The target was a penicillin-binding C-terminal domain-containing protein from Actinomycetota, possibly a single domain of it: MFPLPGDTVVRQTAIEIDLPVGYELDLFVDGIRIPAAEIGVTEATGVRIWQPGPFSLFAAWTPGDHSVEISWERIGGGAVDRGEFRWTFRVV

The starting design was a 93-residue minibinder: SERELRRKVDRALEILFEAVRKSLKKNISKEAKEEYGIIEYRLNLIQKLYKEGELSPKNAARLLKGVYDIIAAVADEFNDPEAKEIAERYLDN

Predicted starting complex, target first:
């Protein structure tokens, strides 16, 4: 995953989540759920990518600390095959 | 209260849509049209998610504050005092 917990990054940074194909992802940035349509999937690896931009709820990263929360669940695997993780990073 | 916050969100949407849409009707540069068009798209997205229950009134209010800041900055950049005057009604809400 990128940014790592506690990283300091630039304003053009995207969030990258290493998650295999076959998992659903919920992404929250600063406590706001990111619409699934905004989350890109890298075809070769299944890596999920998101960043602020013109056609996003978030226009840009503001300087300072940001929170990220993810939760995932295996499609068709039932409630047992799930996880969640939350962390913060800083934008300069 | 939540009812009061919903009323403020509804009013903020009205004000910010008005500022953007009035500017889009004017004879403005291609660059300004692009910036206001992007803002209008974001307002439509916020409104849609809010009306569908996917965005709480509190989170909608947080996002709309950001939209106001962007409208103010774009209005200053493109010397659009009418848009800025309309958007500033948001501050009284």
């Amino acid at each position: 995953m990128f940014p790592l917990p506690g990283d300091t990054v630039v304003r053009q940074t995207a969030i990258e989540i290493d998650l295999p194909v076959g998992y659903e992802l919920d992404l929250f940035v600063d406590g706001i759920r990111i619409p699934a349509a905004e989350i890109g999937v890298t075809e070769a690896t299944g890596v999920r990518i998101w960043q602020p931009g013109p056609f996003s709820l978030f226009a840009a990263w503001t300087p300072g600390d940001h929170s990220v929360e993810i939760s995932w669940e295996r499609i068709g695997g039932g409630a047992v095959d799930r996880g969640e993780f939350r962390w913060t990073f800083r934008v300069v | 209260s939540e009812r009061e916050l919903r009323r403020k969100v509804d009013r903020a949407l009205e004000i910010l849509f008005e500022a953007v849409r009035k500017s889009l009707k004017k004879n403005i540069s291609k660059e300004a049209k692009e910036e206001y068009g992007i803002i209008e798209y974001r307002l439509n997205l916020i409104q849609k998610l809010y009306k569908e229950g996917e965005l709480s009134p509190k989170n909608a209010a947080r996002l709309l504050k950001g939209v106001y800041d962007i409208i103010a900055a774009v209005a200053d950049e493109f010397n659009d005092p009418e848009a800025k005057e309309i958007a500033e009604r948001y501050l009284d809400n």

The site consisted mainly of two target loops, one bearing Asp30, Ile32 and Arg33, the other running from Gly53 to Ala59. They offered charged groups, backbone hydrogen-bonding partners and hydrophobic side chains to the binder's second and third helices and the loop between them. Below, residues belong to the binder unless marked as the target's. All structures and effects on binding came from a prediction model, not from experiments.

## Candidate 1: I38W, L45W

With I38W and L45W, predicted binding was far weaker than for the starting baseline. In helix 2, Ile38 had rested on target Pro54 and Leu45 on target Leu57. The model could no longer place the binder reliably, perhaps because the indole rings needed more room.

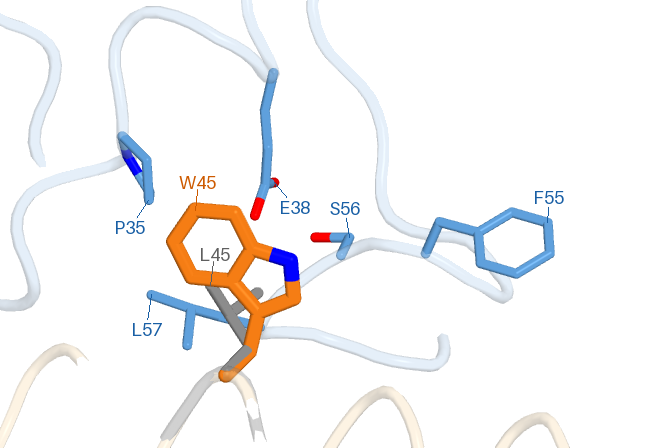
L45W overlaid on the earlier pose near target Phe55 and Leu57, with the old side chain gray, the new orange and the target blue. Here and below, any dashes link polar atoms that lie close in one sampled model; the discussion ignores those that don't recur across predictions.

## Candidate 2: I38V, R42A

The pair I38V and R42A ranked far lower, with no dependable binding mode. Arg42, in helix 2, had hydrogen-bonded to the backbone of target Gly53, Pro54 and Ser56. Alanine's methyl group cannot do this, a likelier cause than the modest shortening at position 38.

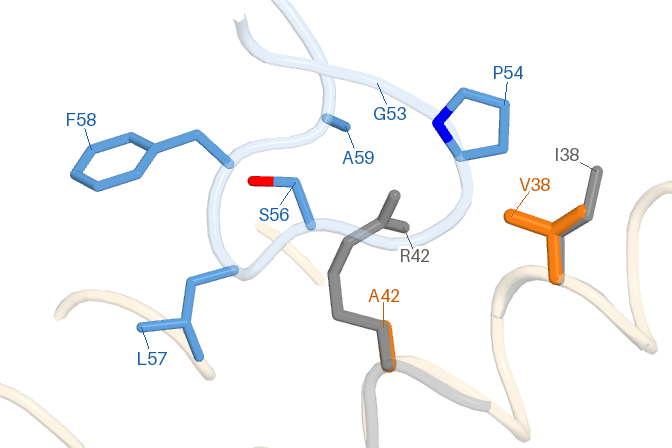
R42A and I38V overlaid on the earlier pose near target Gly53, Pro54 and Ser56.

## Candidate 3: I38A, I46V, L63I

Together, I38A, I46V and L63I were expected to hurt. Ala38 still met target Pro54, Val46 still grazed target Leu57, and Ile63 in helix 3 still lay against target Ile32 and Leu57. The partners were unchanged, though smaller or differently branched side chains may have fitted them less snugly.

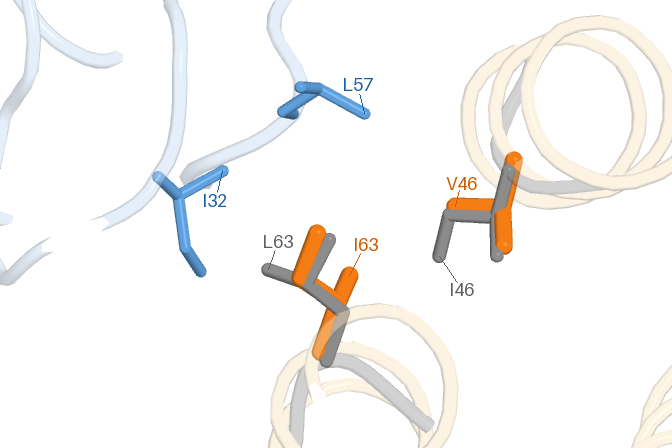
L63I and I46V beside target Ile32 and Leu57.

## Candidate 4: I38P, N79D

The candidate carrying I38P and N79D was predicted to bind better and became the baseline. Pro38 kept the contact with target Pro54, while loop position 79 had no lasting target contact before or after. Two proline rings may nest well together, but neither substitution was tested alone.

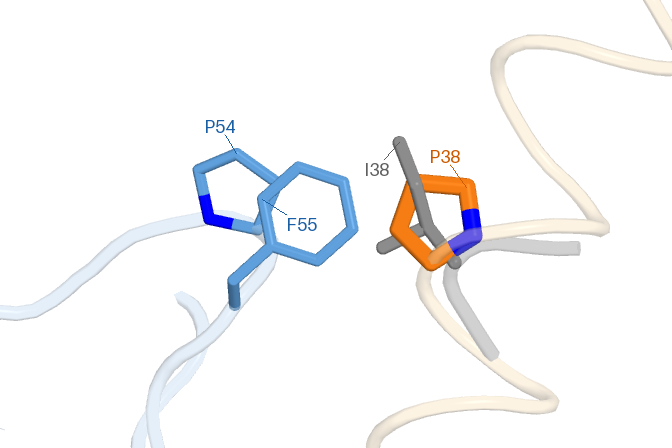
I38P beside target Pro54 and Phe55.

## Candidate 5: P38I, R62K, R89K

Predicted binding weakened with P38I, R62K and R89K. Arg62 in helix 3 had hydrogen-bonded to the backbone of target Asp30 and leaned on target Ile32, whereas lysine only brushed that aspartate. Ile38 still met target Pro54, and position 89 stayed off the interface. Losing the guanidinium group, the proline or both could explain the decline.

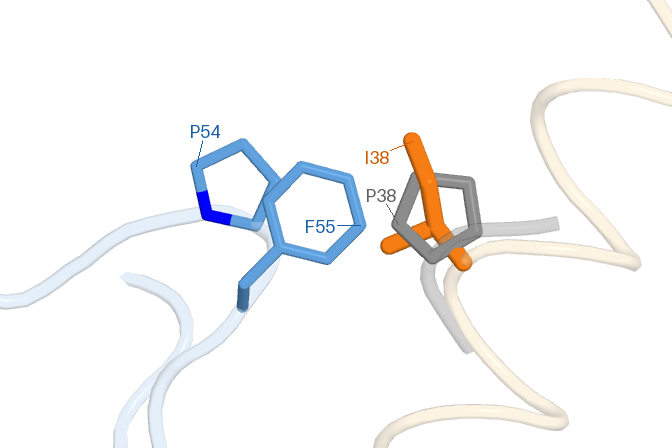
P38I beside target Pro54 and Phe55.

## Candidate 6: P38Y, R42L, L63F

By the model, P38Y, R42L and L63F made binding far less likely, and no reliable complex emerged. Leucine could not supply the hydrogen bonds of Arg42. The aromatic rings may also have crowded target Pro54 and the patch under Leu63, formed by target Ile32, Leu57 and Phe58.

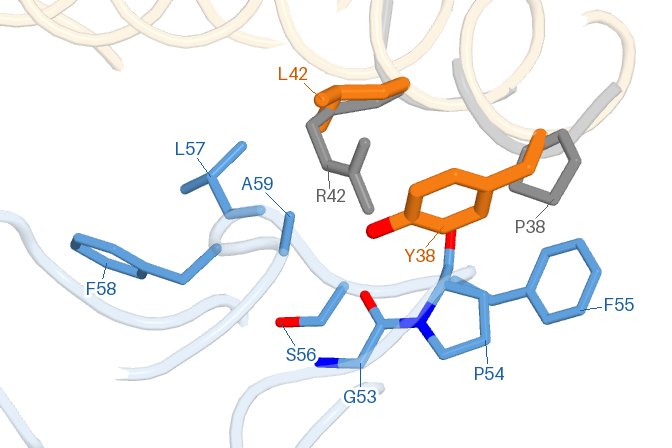
R42L and P38Y overlaid on the earlier pose along target Gly53 to Ala59.

## Candidate 7: Y41L, L55D, R62H

Combining Y41L, L55D and R62H gave a much lower rank and an uncertain placement. Tyr41 had lain against target Phe55, Leu55 had skimmed target Ile32, and Arg62 had reached the backbone of target Asp30. A lost ring, a charge near a hydrophobic residue and a shorter hydrogen-bond donor were all plausible costs.

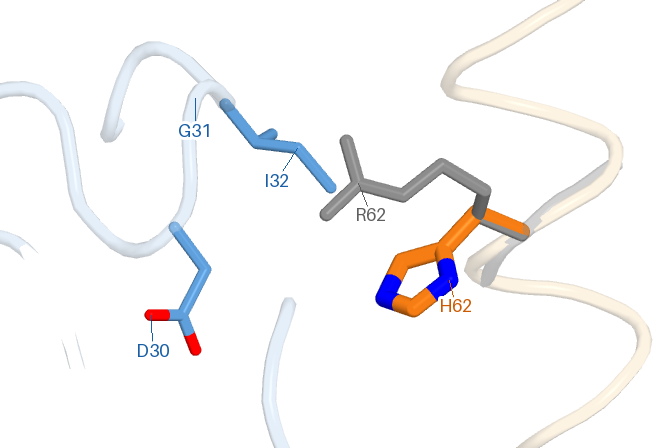
R62H overlaid on the earlier pose near target Asp30, Gly31 and Ile32.

## Candidate 8: I28F, S29P, P57A

Predicted binding was about the same with I28F, S29P and P57A, which were not kept. None of these positions, in a loop and helix 3, steadily touched the target. Elsewhere, Arg62 lost its contact with target Ile32, suggesting that this contact was dispensable.

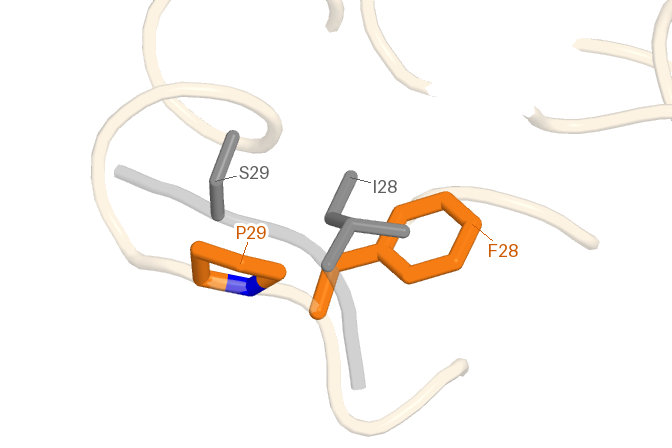
I28F and S29P, with no target residue close enough to draw.

## Candidate 9: R42H, L45M, I70K

The substitutions R42H, L45M and I70K were expected to hurt greatly, leaving no trustworthy pose. Histidine probably could not span the backbone groups that Arg42 had bridged. Methionine also replaced a leucine seated on target Leu57, and lysine brought charge where Ile70 had grazed target Ala59.

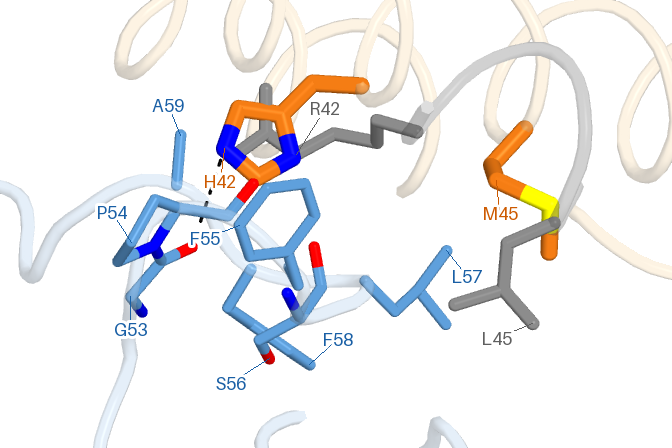
R42H and L45M along target Gly53 to Ala59.

## Candidate 10: L13F, D92N

L13F and D92N left the rank essentially unchanged, and the baseline stood. These positions, in helices 1 and 4, made no persistent target contact with either the old or the new side chains.

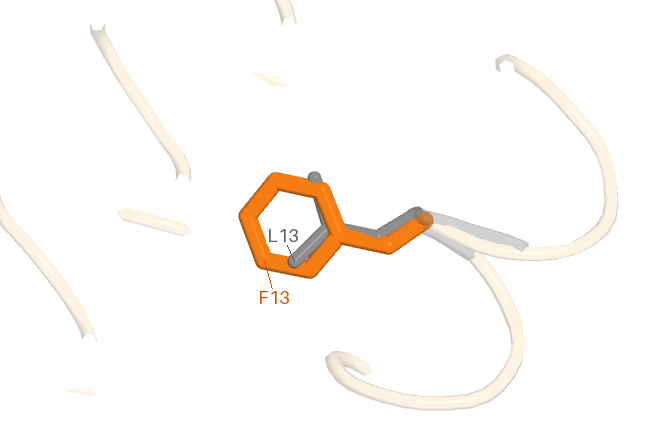
L13F, with no target residue nearby.

## Candidate 11: L13F, I28L, G66A

Predicted binding grew stronger with L13F, I28L and G66A, and all were carried forward. None engaged the target steadily, so contacts did not explain the gain. Alanine favors a helix more than glycine does and may have steadied helix 3, but its effect was not isolated.

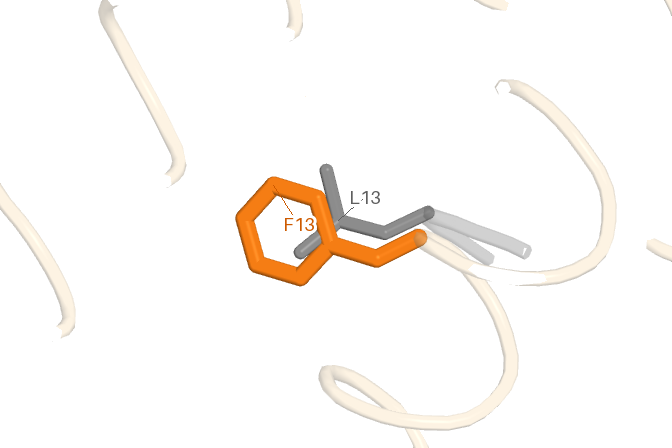
L13F, with no target residue in drawing range.

## Candidate 12: V67A, A72V, E77K

The candidate with V67A, A72V and E77K ranked higher and became the baseline. All lay in helix 3 without lasting target contacts. Any benefit was presumably indirect, through the binder's internal packing or surface charge.

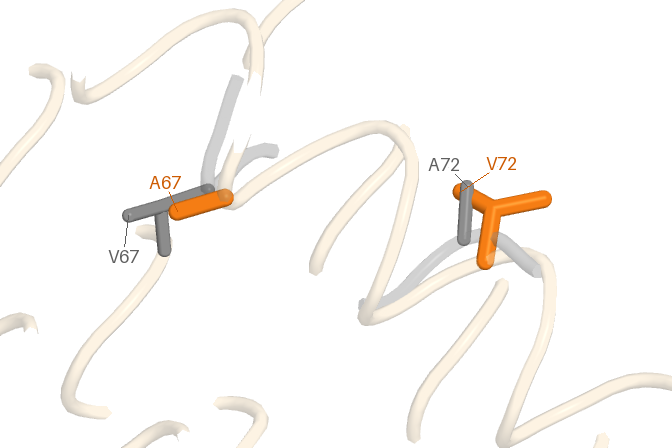
V67A and A72V, with no target residue nearby.

## Candidate 13: L45V, I46Y, L55M

With L45V, I46Y and L55M, the design was predicted to bind far worse and could not be placed with confidence. Leu45 had sat on target Leu57, with Ile46 at the fringe of that contact and Leu55 just reaching target Ile32. Valine may have left a gap, or tyrosine may have been too bulky beside it.

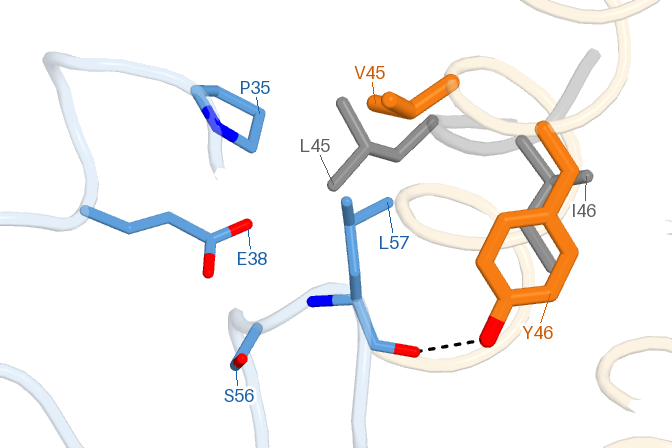
L45V and I46Y near target Pro35, Glu38 and Leu57.

## Candidate 14: Q47R, P57A, K65R

Q47R, P57A and K65R made little difference to predicted binding and were not retained. Although they lay in the two helices that met the target, none of these positions held a steady contact before or after.

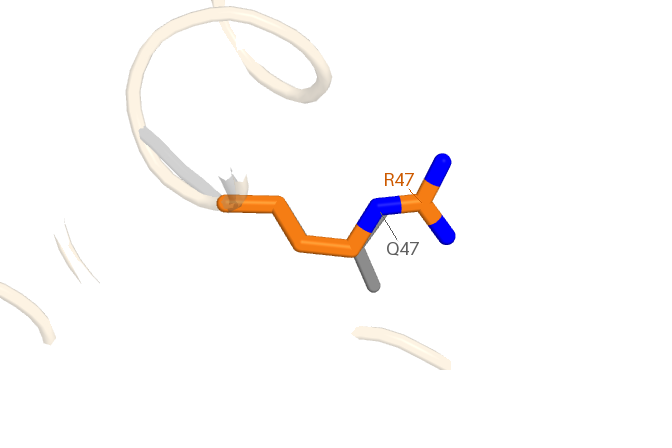
Q47R, with no target residue close enough to draw.

## Candidate 15: Y41E, L49F, A66Q

The rank fell sharply with Y41E, L49F and A66Q, and the binding mode became uncertain. Tyr41 and Leu49 had covered target Phe55 and Leu57, respectively. A carboxylate is a poor partner for a phenyl face, although added bulk at position 49 or 66 could also have contributed.

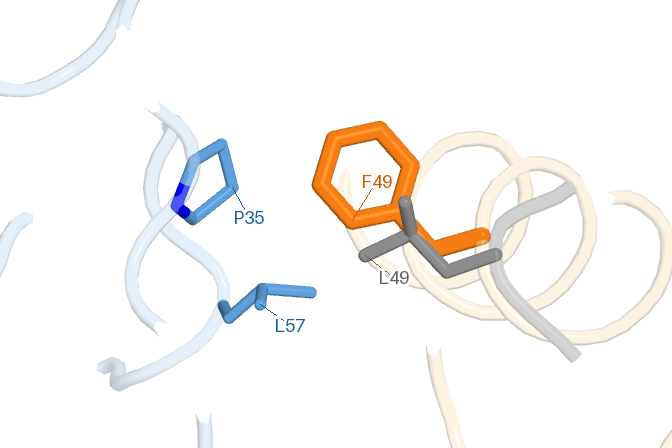
L49F near target Pro35 and Leu57.

## Candidate 16: R42M, L63T

The model judged binding far less likely after R42M and L63T and found no convincing pose. Methionine offered a flexible chain without arginine's donors for the target backbone. Threonine put a smaller, polar group where Leu63 had met target Ile32 and Leu57. Either loss might have sufficed.

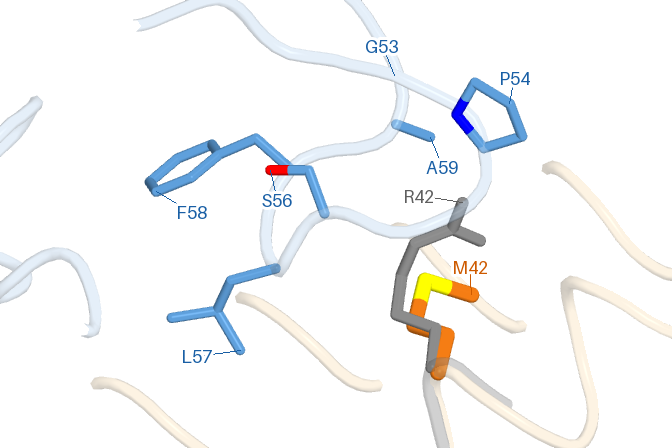
R42M overlaid on the earlier pose near target Gly53, Pro54 and Ser56.

## Candidate 17: Y41W, R42I, L63V

Much weaker predicted binding followed Y41W, R42I and L63V, with no secure placement. Isoleucine could not replace the hydrogen bonds of Arg42, a probable cost. The substitutions also enlarged the ring that had faced target Phe55 and shortened the side chain that had covered target Ile32 and Leu57.

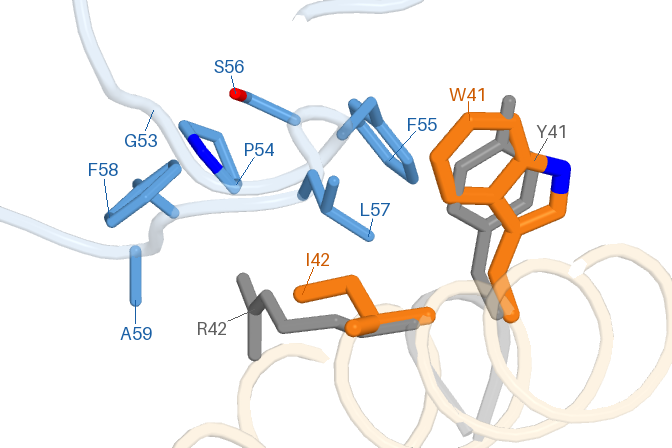
R42I and Y41W overlaid on the earlier pose along target Gly53 to Ala59.

## Candidate 18: Y41F, L45E, I46L

The combination of Y41F, L45E and I46L ranked far lower and yielded no reliable complex. The substitutions at 41 and 46 were conservative, so the likeliest cause was glutamate, whose charge would be costly to bury where Leu45 had met target Leu57.

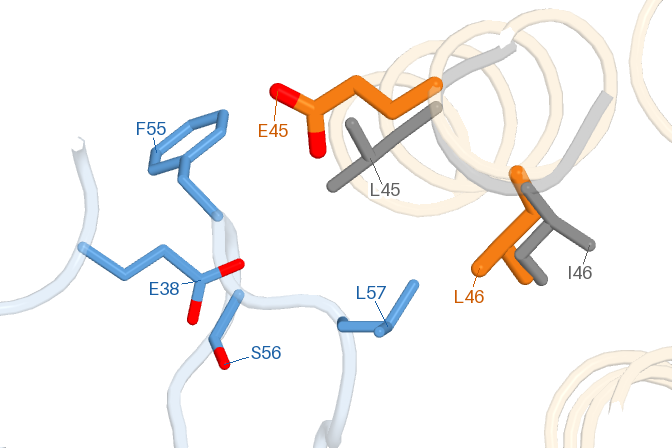
L45E and I46L overlaid on the earlier pose near target Glu38, Phe55 and Leu57.

## Candidate 19: P38Q, Y41V, L49F

P38Q, Y41V and L49F were expected to hurt severely. In this baseline Pro38 touched both target Pro54 and Phe55, but glutamine kept only the former. Val41 met target Phe55 with a smaller side chain, and Phe49 left target Leu57 for target Pro35. Thinner coverage of the hydrophobic loop was a plausible explanation.

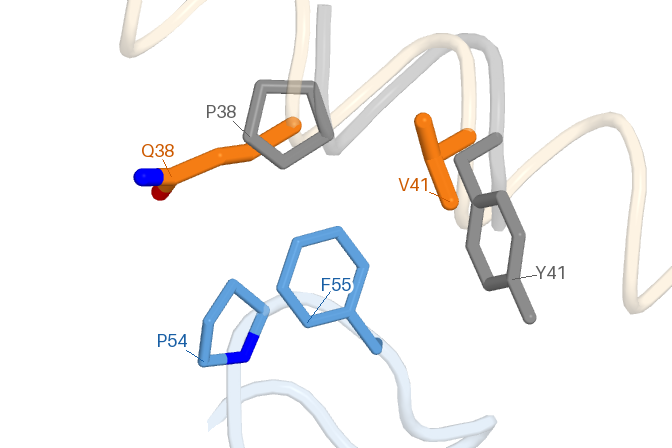
P38Q and Y41V beside target Pro54 and Phe55.

## The final design and what the target favored

Candidate 12 was the best overall and ranked far above the start, carrying L13F, I28L, I38P, G66A, V67A, A72V, E77K and N79D: SERELRRKVDRAFEILFEAVRKSLKKNLSKEAKEEYGPIEYRLNLIQKLYKEGELSPKNAARLLKAAYDIIVAVADKFDDPEAKEIAERYLDN

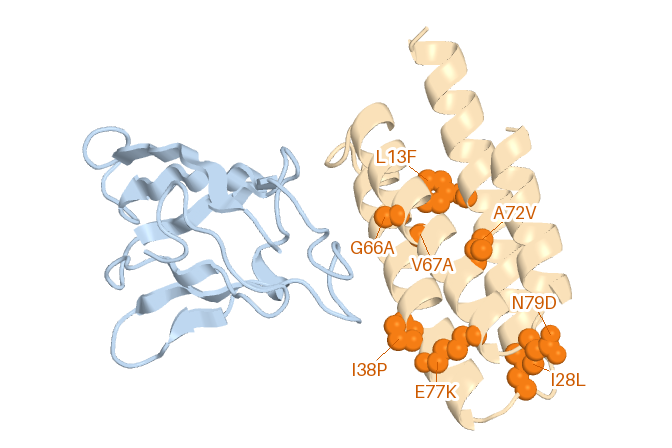
The final complex, with the target pale blue, the binder pale orange and side chains that differ from the start as orange spheres.

The predictions favored a binder that combined hydrogen bonds to the target's loop backbone with closely fitted hydrophobic contacts. Long, multi-donor arginines suited the first task: Arg42 for target Gly53, Pro54 and Ser56, and Arg62 for target Asp30. For the second, the model preferred compact Pro38 and aromatic Tyr41 over target Pro54 and Phe55, and leucines at 45, 49 and 63 around target Leu57. Glu54 formed a salt bridge with target Arg33 and Asn59 lay against target Ile32, but neither was varied.

The predictions argued against replacing either arginine, or adding charge, bulk or gaps to the hydrophobic contacts, although substitutions always came in groups and individual blame remained an inference. Only one retained substitution, I38P, steadily touched the target, so the favored course was to preserve the contact face and refine the scaffold behind it.